# Nanobody design against a Muldoonvirus nucleotide reductase subunit

Target, nucleotide reductase subunit C from Muldoonvirus (possibly a single domain): MKQLADVLKLIADEFYENGKEPGESWDLVDEDDWTDEGKYQYRSDVYFIPEHDVHVCVSSSRSGSHWSDWYYGDYYFSIVAPQTKTVTVTSYPSLEGDWNEAIINGD

Starting nanobody, numbered sequentially along the chain: EVQLVESGGGLVQAGESLRLSCAASGSKFRFYRMGWYRQPPGKQREGVAAITSRGTIYYAESVKGRFAISKANAKNTVYLQMNSLRPEDTAVYYCKVERWANSYWGQGTQVTVSS

This is the structural model for those sequences.
């Protein structure tokens, strides 16, 4: 069985060799946004990597301001897997037709 | 490699409008942030407007209400609608895009507003 640590190293190496960018074959499957947590911002994006048949979460932090250069912290890589959950959502959309127009006096 | 092509600059009269566009090519991934900076004659480059991949928008105070930033995700393109232009808006306008630690800059497009 291939060690997850070995796969993670290959993934991290590709990211750094690509100038701290996802590899060309990677597919972005869950895009985050930078958090707004005062001095530091955090982000985690999930990619699918066909060559290794895994999903990887890439995370980092940064500090700076909207108009200045950003300083990035270390990058973290973890193998992740999709998990599907079913939730019930109840909504009450308006109905159309003569039902709610009963206030209409038959005009 | 990422390449940025800016267009839409020119010479206009005060009160008129211009629309800048900047198309990014050379990557299938969206940028976390796309934006516009400007460098007025004899001054340092300053931020103008930015939009994130999820649509959050930032403006410099001096352009709020007059400029509007937007994007077309399918084209990796960012736009700047500049209305009610003033001579003070005269500058070279640069687009900038960001992903992780990398920033990419356009070559700049001149906007000149005469009184």
């Amino acid at each position: 069985m291939k060690q997850l640590a070995d796969v993670l190293k290959l993934i991290a190496d590709e990211f750094y060799e690509n100038g701290k960018e996802p590899g060309e074959s990677w597919d972005l499957v869950d895009e985050d946004d930078w958090t707004d947590e005062g001095k530091y911002q955090y982000r985690s994006d999930v990619y699918f990597i066909p060559e290794h048949d895994v999903h990887v979460c890439v995370s980092s932090s940064r500090s700076g301001s909207h108009w200045s250069d950003w300083y990035y912290g270390d990058y973290y890589f973890s193998i992740v897997a999709p998990q599907t959950k079913t939730v019930t959502v109840t909504s009450y959309p308006s109905l159309e037709g003569d039902w709610n127009e009963a206030i209409i006096n038959g005009d | 490699e990422v390449q940025l092509v800016e267009s839409g600059g020119g010479l206009v009269q005060a009160g008129e409008s211009l629309r800048l566009s900047c198309a990014a090519s050379g990557s299938k991934f969206r940028f976390y942030r796309m934006g516009w900076y400007r460098q007025p004659p004899g001054k340092q480059r300053e931020g103008v407007a930015a939009i994130t991949s999820r649509g959050t928008i930032y403006y410099a105070e001096s352009v709020k209400g007059r400029f509007a930033i937007s994007k077309a995700n399918a084209k990796n393109t960012v736009y700047l609608q500049m209305n009610s232009l003033r001579p003070e808006d005269t500058a070279v306008y640069y687009c900038k895009v960001e992903r992780w630690a990398n920033s990419y800059w356009g070559q700049g497009t001149q906007v000149t507003v005469s009184s």

All structures and binding effects described here were predicted by computation, not measured in a laboratory.

## Step 1

With R54->H, R99->K and A101->V, the starting nanobody ranked worse. Its R54 in CDR2 had lain against the target's acidic E31–D33 loop, while in CDR3, R99 had formed a salt bridge with target E21 and A101 had rested on target Y72. The variant could not be placed reliably, so its contacts offered no explanation.

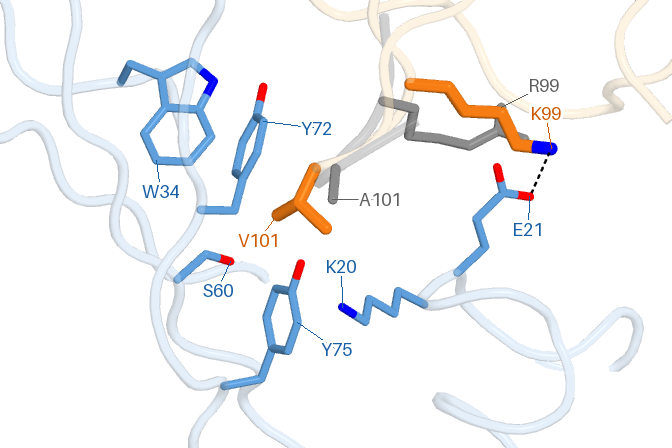
A101->V and R99->K near target K20, E21, Y72 and Y75, with old side chains gray, new ones orange and target residues blue. Here and below, any dashes link polar atoms that lie close in one sampled model; the discussion ignores those that don't recur across predictions.

## Step 2

R33->S, E98->D, W100->F and A101->M were together predicted to diminish binding. In the starting design, R33 in CDR1 touched target H66, E98 paired with target R62, and W100 nestled among target residues including F15, W34, Y47 and Y75. Again the binding orientation was uncertain, and no single substitution could be blamed.

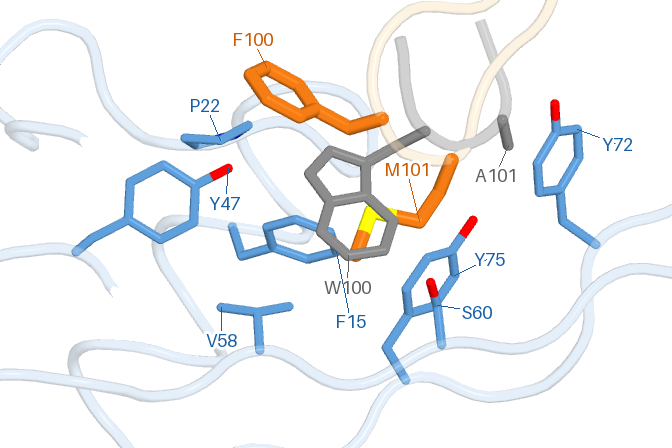
W100->F and A101->M with target F15, Y47, Y72 and Y75.

## Step 3

A101->G alone improved the modelled interface and gave a new incumbent. Glycine gave up the packing on target Y72 but kept the backbone hydrogen bond to target Y75. Losing a contact does not explain a gain; perhaps CDR3 needed the extra room or backbone freedom.

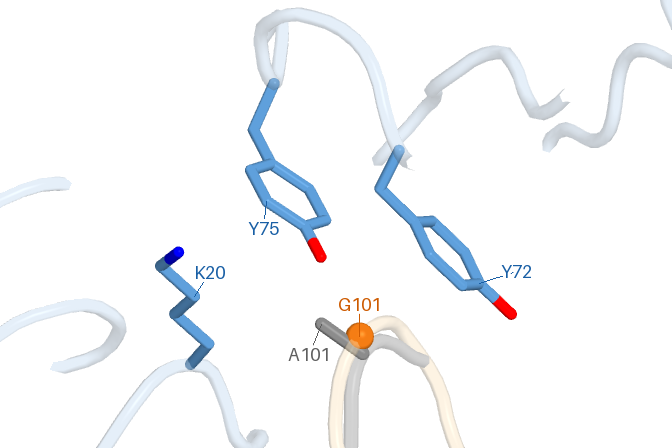
A101->G beside target K20, Y72 and Y75.

## Step 4

After Y32->W, R33->E, T56->R and R99->Y, the nanobody was predicted to bind more tightly, and all four were carried forward. In CDR1, W32 lost the tyrosine's hydrogen bond to target D45, but its larger ring reached beyond target W34 and R43 to S60, Y72 and Y75. E33 hydrogen-bonded to target H66 and formed a salt bridge with target R62, plausibly a better charge match than arginine.

In CDR2, R56 reached the backbone of target W34, where threonine had made no lasting contact. Y99 merely lay against target E21, giving up the salt bridge. The gain belonged to the set as a whole.

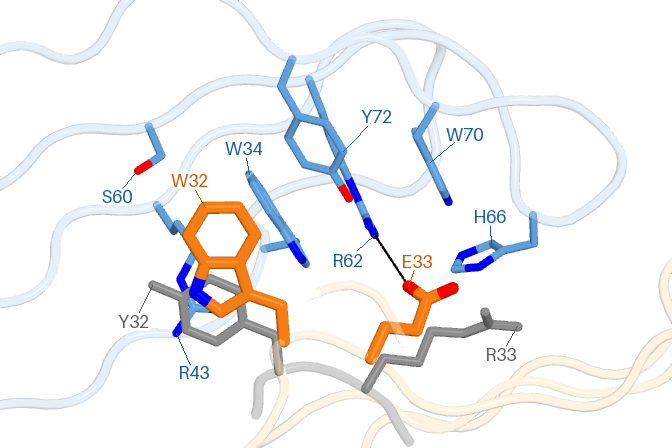
Y32->W and R33->E among target W34, R43, S60, R62, H66 and Y72.

## Step 5

The design bearing R30->G, Y59->D and W100->F ranked better and became the incumbent. G30 in CDR1 lost the salt bridge with target E31, and position 59 in CDR2 only grazed target W67 before and after. Binder W100 had already withdrawn from target W34, R43 and S60, where binder W32 now sat, and F100 kept just the packing on target E21 and P22.

These losses did not account for the gain. New hydrogen bonds elsewhere may have helped, including those from binder E33 to target W70 and from the binder's S53 backbone to target D33.

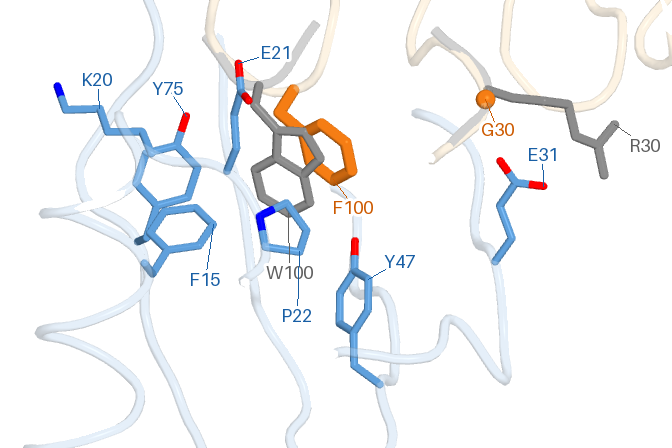
W100->F and R30->G with target F15, E21, P22, E31 and Y47.

## Step 6

The modelled interface deteriorated with W32->P, R56->T, D59->Y and G101->S. Proline only brushed target E31 and R43, leaving the tryptophan's broad site unfilled. T56 bonded to target D33 instead of the W34 backbone, and position 59 stayed peripheral. S101 added contacts with target K20, Y72 and Y75, but the set was dropped, with the missing indole ring a likely liability.

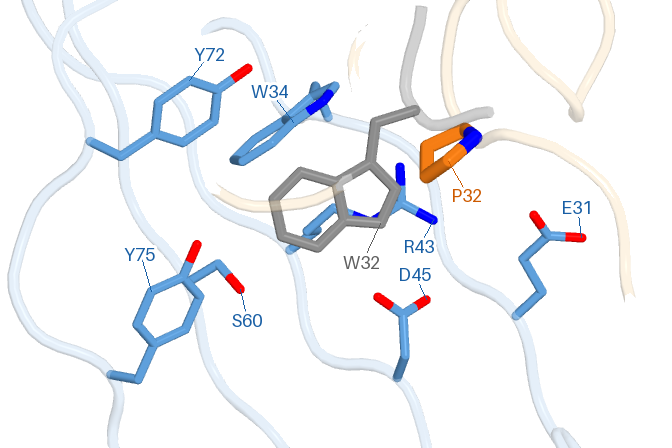
W32->P facing target E31, W34, R43, S60 and Y72.

## Step 7

On its own, Y58->D was predicted to weaken binding. The CDR2 tyrosine had packed against target H66 and W67; aspartate stayed against H66 and hydrogen-bonded to it, but lost W67. A small charged group was apparently a poor replacement for a ring on this aromatic loop.

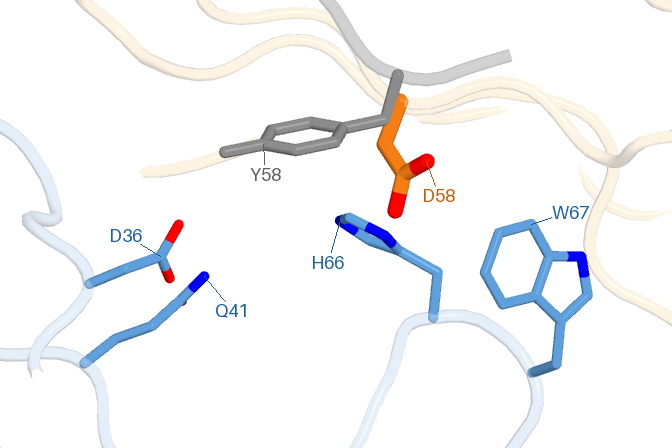
Y58->D next to target D36, H66 and W67.

## Step 8

F29->Y, Y99->V and F100->V ranked worse than the incumbent. In CDR1, Y29 preserved the packing on target P22, W26, L28 and Y47 and added hydrogen bonds to the target backbone at G23 and W26. Both valines kept their predecessors' partners, and V100 also reached target F15. Nothing local explained the decline, although binder W32 lost target Y72 and binder E33 lost target W70.

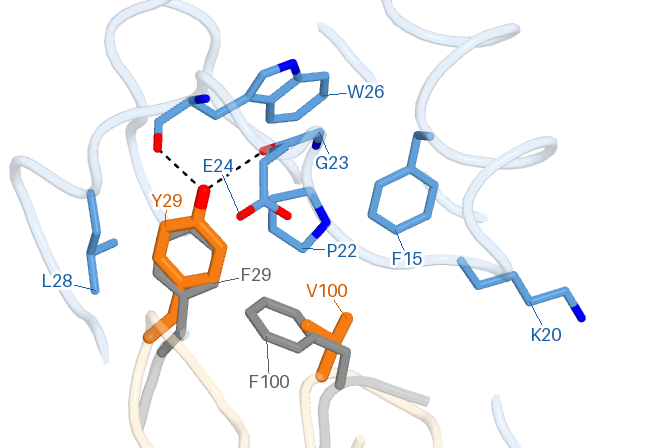
F29->Y and F100->V near target F15, P22, G23, W26 and L28.

## Step 9

Combining S53->K, G55->N and F100->Y gave a nanobody predicted to bind more weakly. In CDR2, S53 had hydrogen-bonded to target R43 and, through its backbone, to target D33. Lysine exchanged these for a salt bridge with target E31, and neighbouring binder T52 lost its bond to D33 too. N55 found no stable partner, and Y100 packed much as phenylalanine had. The disturbed hydrogen bonding around target D33 was a plausible cause.

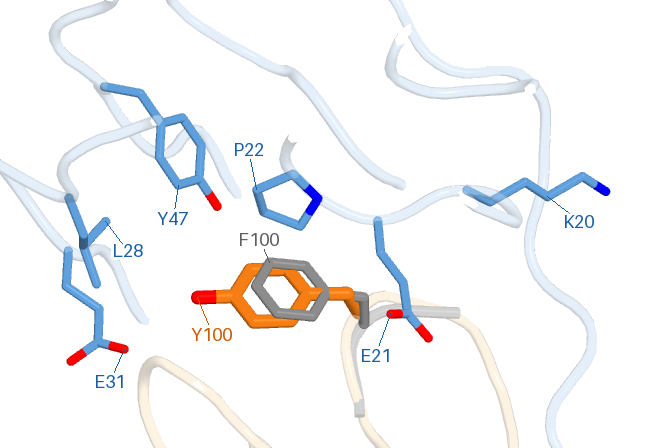
F100->Y with target K20, E21, P22 and Y47.

## Step 10

D59->Q left the ranking essentially unchanged, and the incumbent kept its aspartate. Both side chains only skimmed target W67, suggesting that charge mattered little at this edge of the interface.

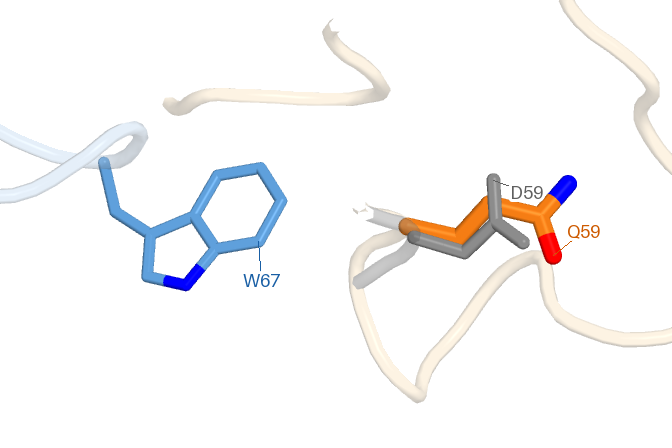
D59->Q near target W67.

## Step 11

With G55->R, Y58->D and E98->H, the modelled interface deteriorated sharply. R55 made no lasting contact, and D58 this time kept target W67 but lost H66. H98 retained the glutamate's contacts with target W70 and Y72 and added packing on Y72. Aspartate at 58 had already been unfavorable alone; the steeper fall may also have reflected binder S53 losing its bonds to target D33 and R43.

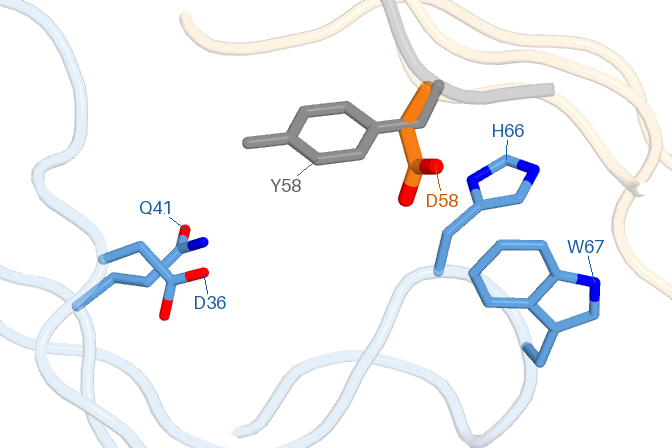
Y58->D against target D36, Q41, H66 and W67.

## Step 12

R56->Y, Y58->F and Y99->T were predicted to diminish binding greatly. Y56 lay on target D33 without the arginine's bond to the W34 backbone, and T99 scarcely reached target E21. F58 preserved the packing on target H66 and W67. Removing a positive charge beside an acidic loop probably hurt, and binder S53 again lost target D33 and R43, but no substitution was isolated.

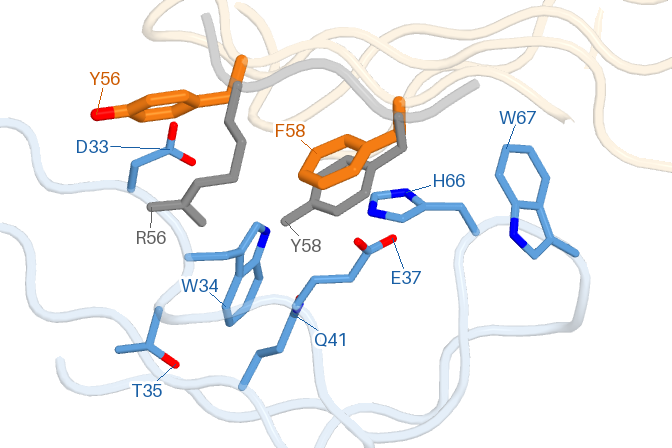
Y58->F and R56->Y with target D33, W34, H66 and W67.

## Step 13

Y99->R, F100->G and N102->H, all in CDR3, were predicted to boost binding, and the variant became the incumbent. The restored R99 regained its salt bridge with target E21 and also hydrogen-bonded to target Y47. G100 gave up packing on target E21 and P22, and its backbone bonded to target Y72 and Y75. H102 kept the bond to the target's G19 backbone, and packed on E21 where asparagine had hydrogen-bonded.

Salt bridges also appeared from binder R54 to target D30 and from binder E98 to target R62. Consecutive glycines may have let the loop settle against the target's tyrosines, though the three substitutions could not be separated.

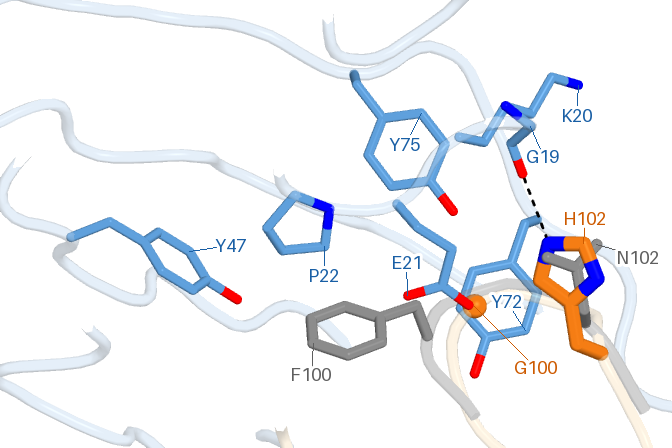
F100->G and N102->H among target G19, E21, P22, Y72 and Y75.

## Step 14

The single substitution S53->D ranked far worse. Aspartate formed a salt bridge with target R43, but sat close to the negative charges of target E31 and D33 and lost the serine's backbone bond to D33. Binder R54 also lost its pairing with target D30. Repulsion from the acidic loop most likely outweighed the new salt bridge.

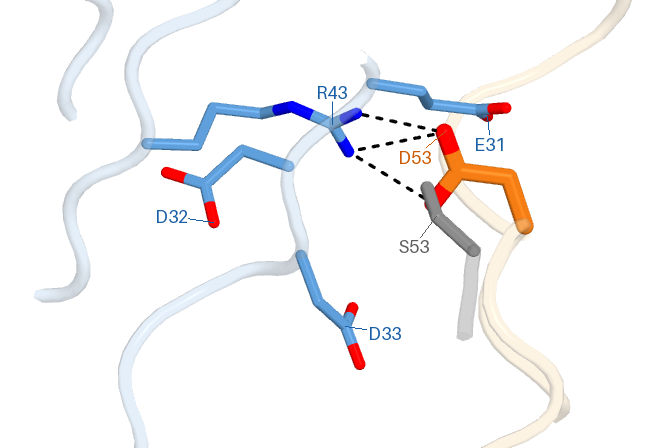
S53->D beside target E31, D32, D33 and R43.

## Step 15

A nanobody carrying F29->L, S53->A and G100->V was predicted to bind much more weakly. Leucine held on to target P22 but lost the ring's other partners, W26, L28 and Y47. A53 lost the bonds to target D33 and R43 and hardly touched E31. V100 gained packing on target F15 and P22 but lost the backbone bond to Y72. Any of these losses could have contributed.

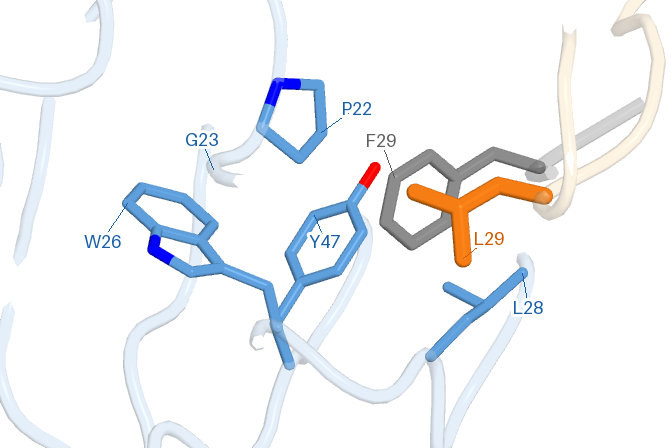
F29->L at target P22, W26, L28 and Y47.

## Step 16

W32->S, G100->Y and G101->A made the modelled interface deteriorate severely. S32 still touched target W34 and R43 but no longer reached S60 or Y72. Y100 occupied much of the site of the starting W100, hydrogen-bonding to target D45 and Y47, while binder R99 lost its own bond to Y47. A101 packed on target Y72, reversing the favorable substitution of step 3. A well-connected ring at 100 apparently could not compensate for the other changes.

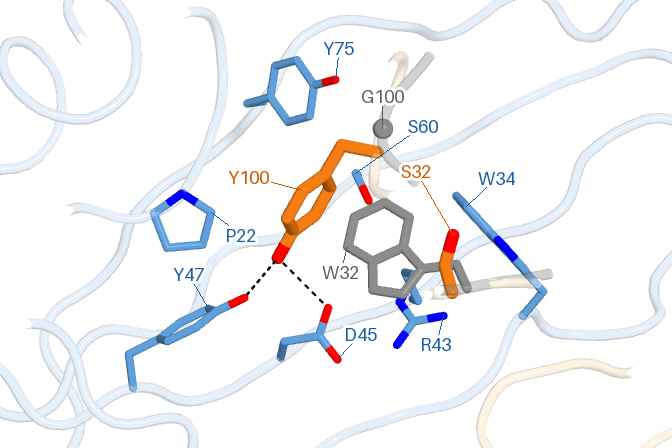
G100->Y and W32->S among target W34, R43, D45, Y47, S60 and Y75.

## Step 17

T52->L, R54->M, R56->F and G100->S together ranked far below the incumbent. L52 replaced a hydrogen bond to target D33 with packing on D33 and W34. M54 kept contact with target D33 but lost the salt bridge to D30, and F56 lost the arginine's hold on the target's W34 backbone and D36. S100 bonded to the target's K20 backbone but lost Y72, and binder S53 came away from target D33 and R43. Presenting hydrophobic side chains to so acidic a loop was probably the main cost.

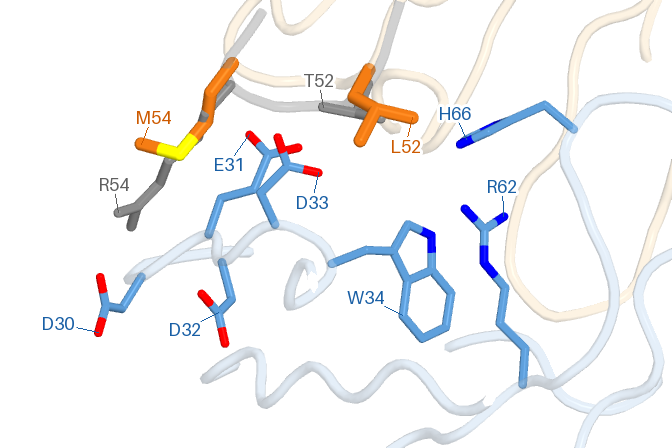
R54->M and T52->L along target D30, E31, D32, D33 and W34.

## The final design

The best design came from step 13. It ranked far better than the start and had a confidently predicted interface, carrying R30->G, Y32->W, R33->E, T56->R, Y59->D, W100->G, A101->G and N102->H.

Final nanobody: EVQLVESGGGLVQAGESLRLSCAASGSKFGFWEMGWYRQPPGKQREGVAAITSRGRIYDAESVKGRFAISKANAKNTVYLQMNSLRPEDTAVYYCKVERGGHSYWGQGTQVTVSS

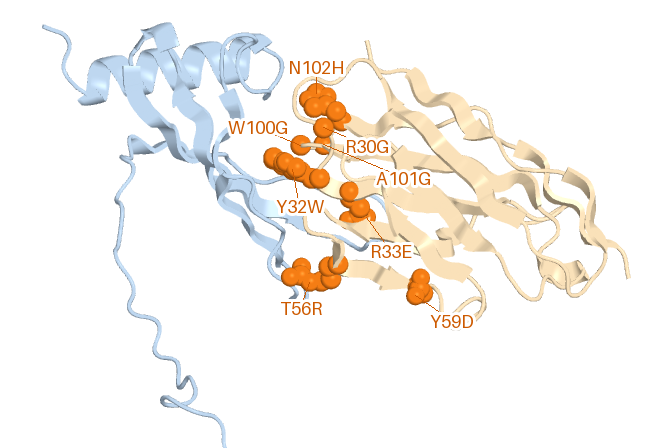
The final complex, with the target pale blue, the binder pale orange and side chains that differ from the start as orange spheres.

## What the target wants from a binder

The predictions favored charge matched locally. The target's acidic D30–D36 stretch suited arginines at binder positions 54 and 56 and small hydroxyl side chains at 52 and 53. Target E21 suited binder R99, with H102 alongside, whereas target R62 suited glutamates at binder positions 33 and 98.

Aromatic rings were favored at three binder positions: F29 against target P22, W26, L28 and Y47; W32 across target W34, R43, S60 and Y72; and Y58 on target H66 and W67. Beside target Y72 and Y75, the best design used binder glycines at 100 and 101, relying on backbone hydrogen bonds from G100. Binder position 59 appeared tolerant.

The predictions argued most directly against aspartate at binder positions 53 and 58, and for glycine over alanine at 101, since these were tested singly. Combined substitutions also cautioned against smaller side chains at 29 and 32, a hydrophobic CDR2, and counting on extra contacts at position 100 to improve the design.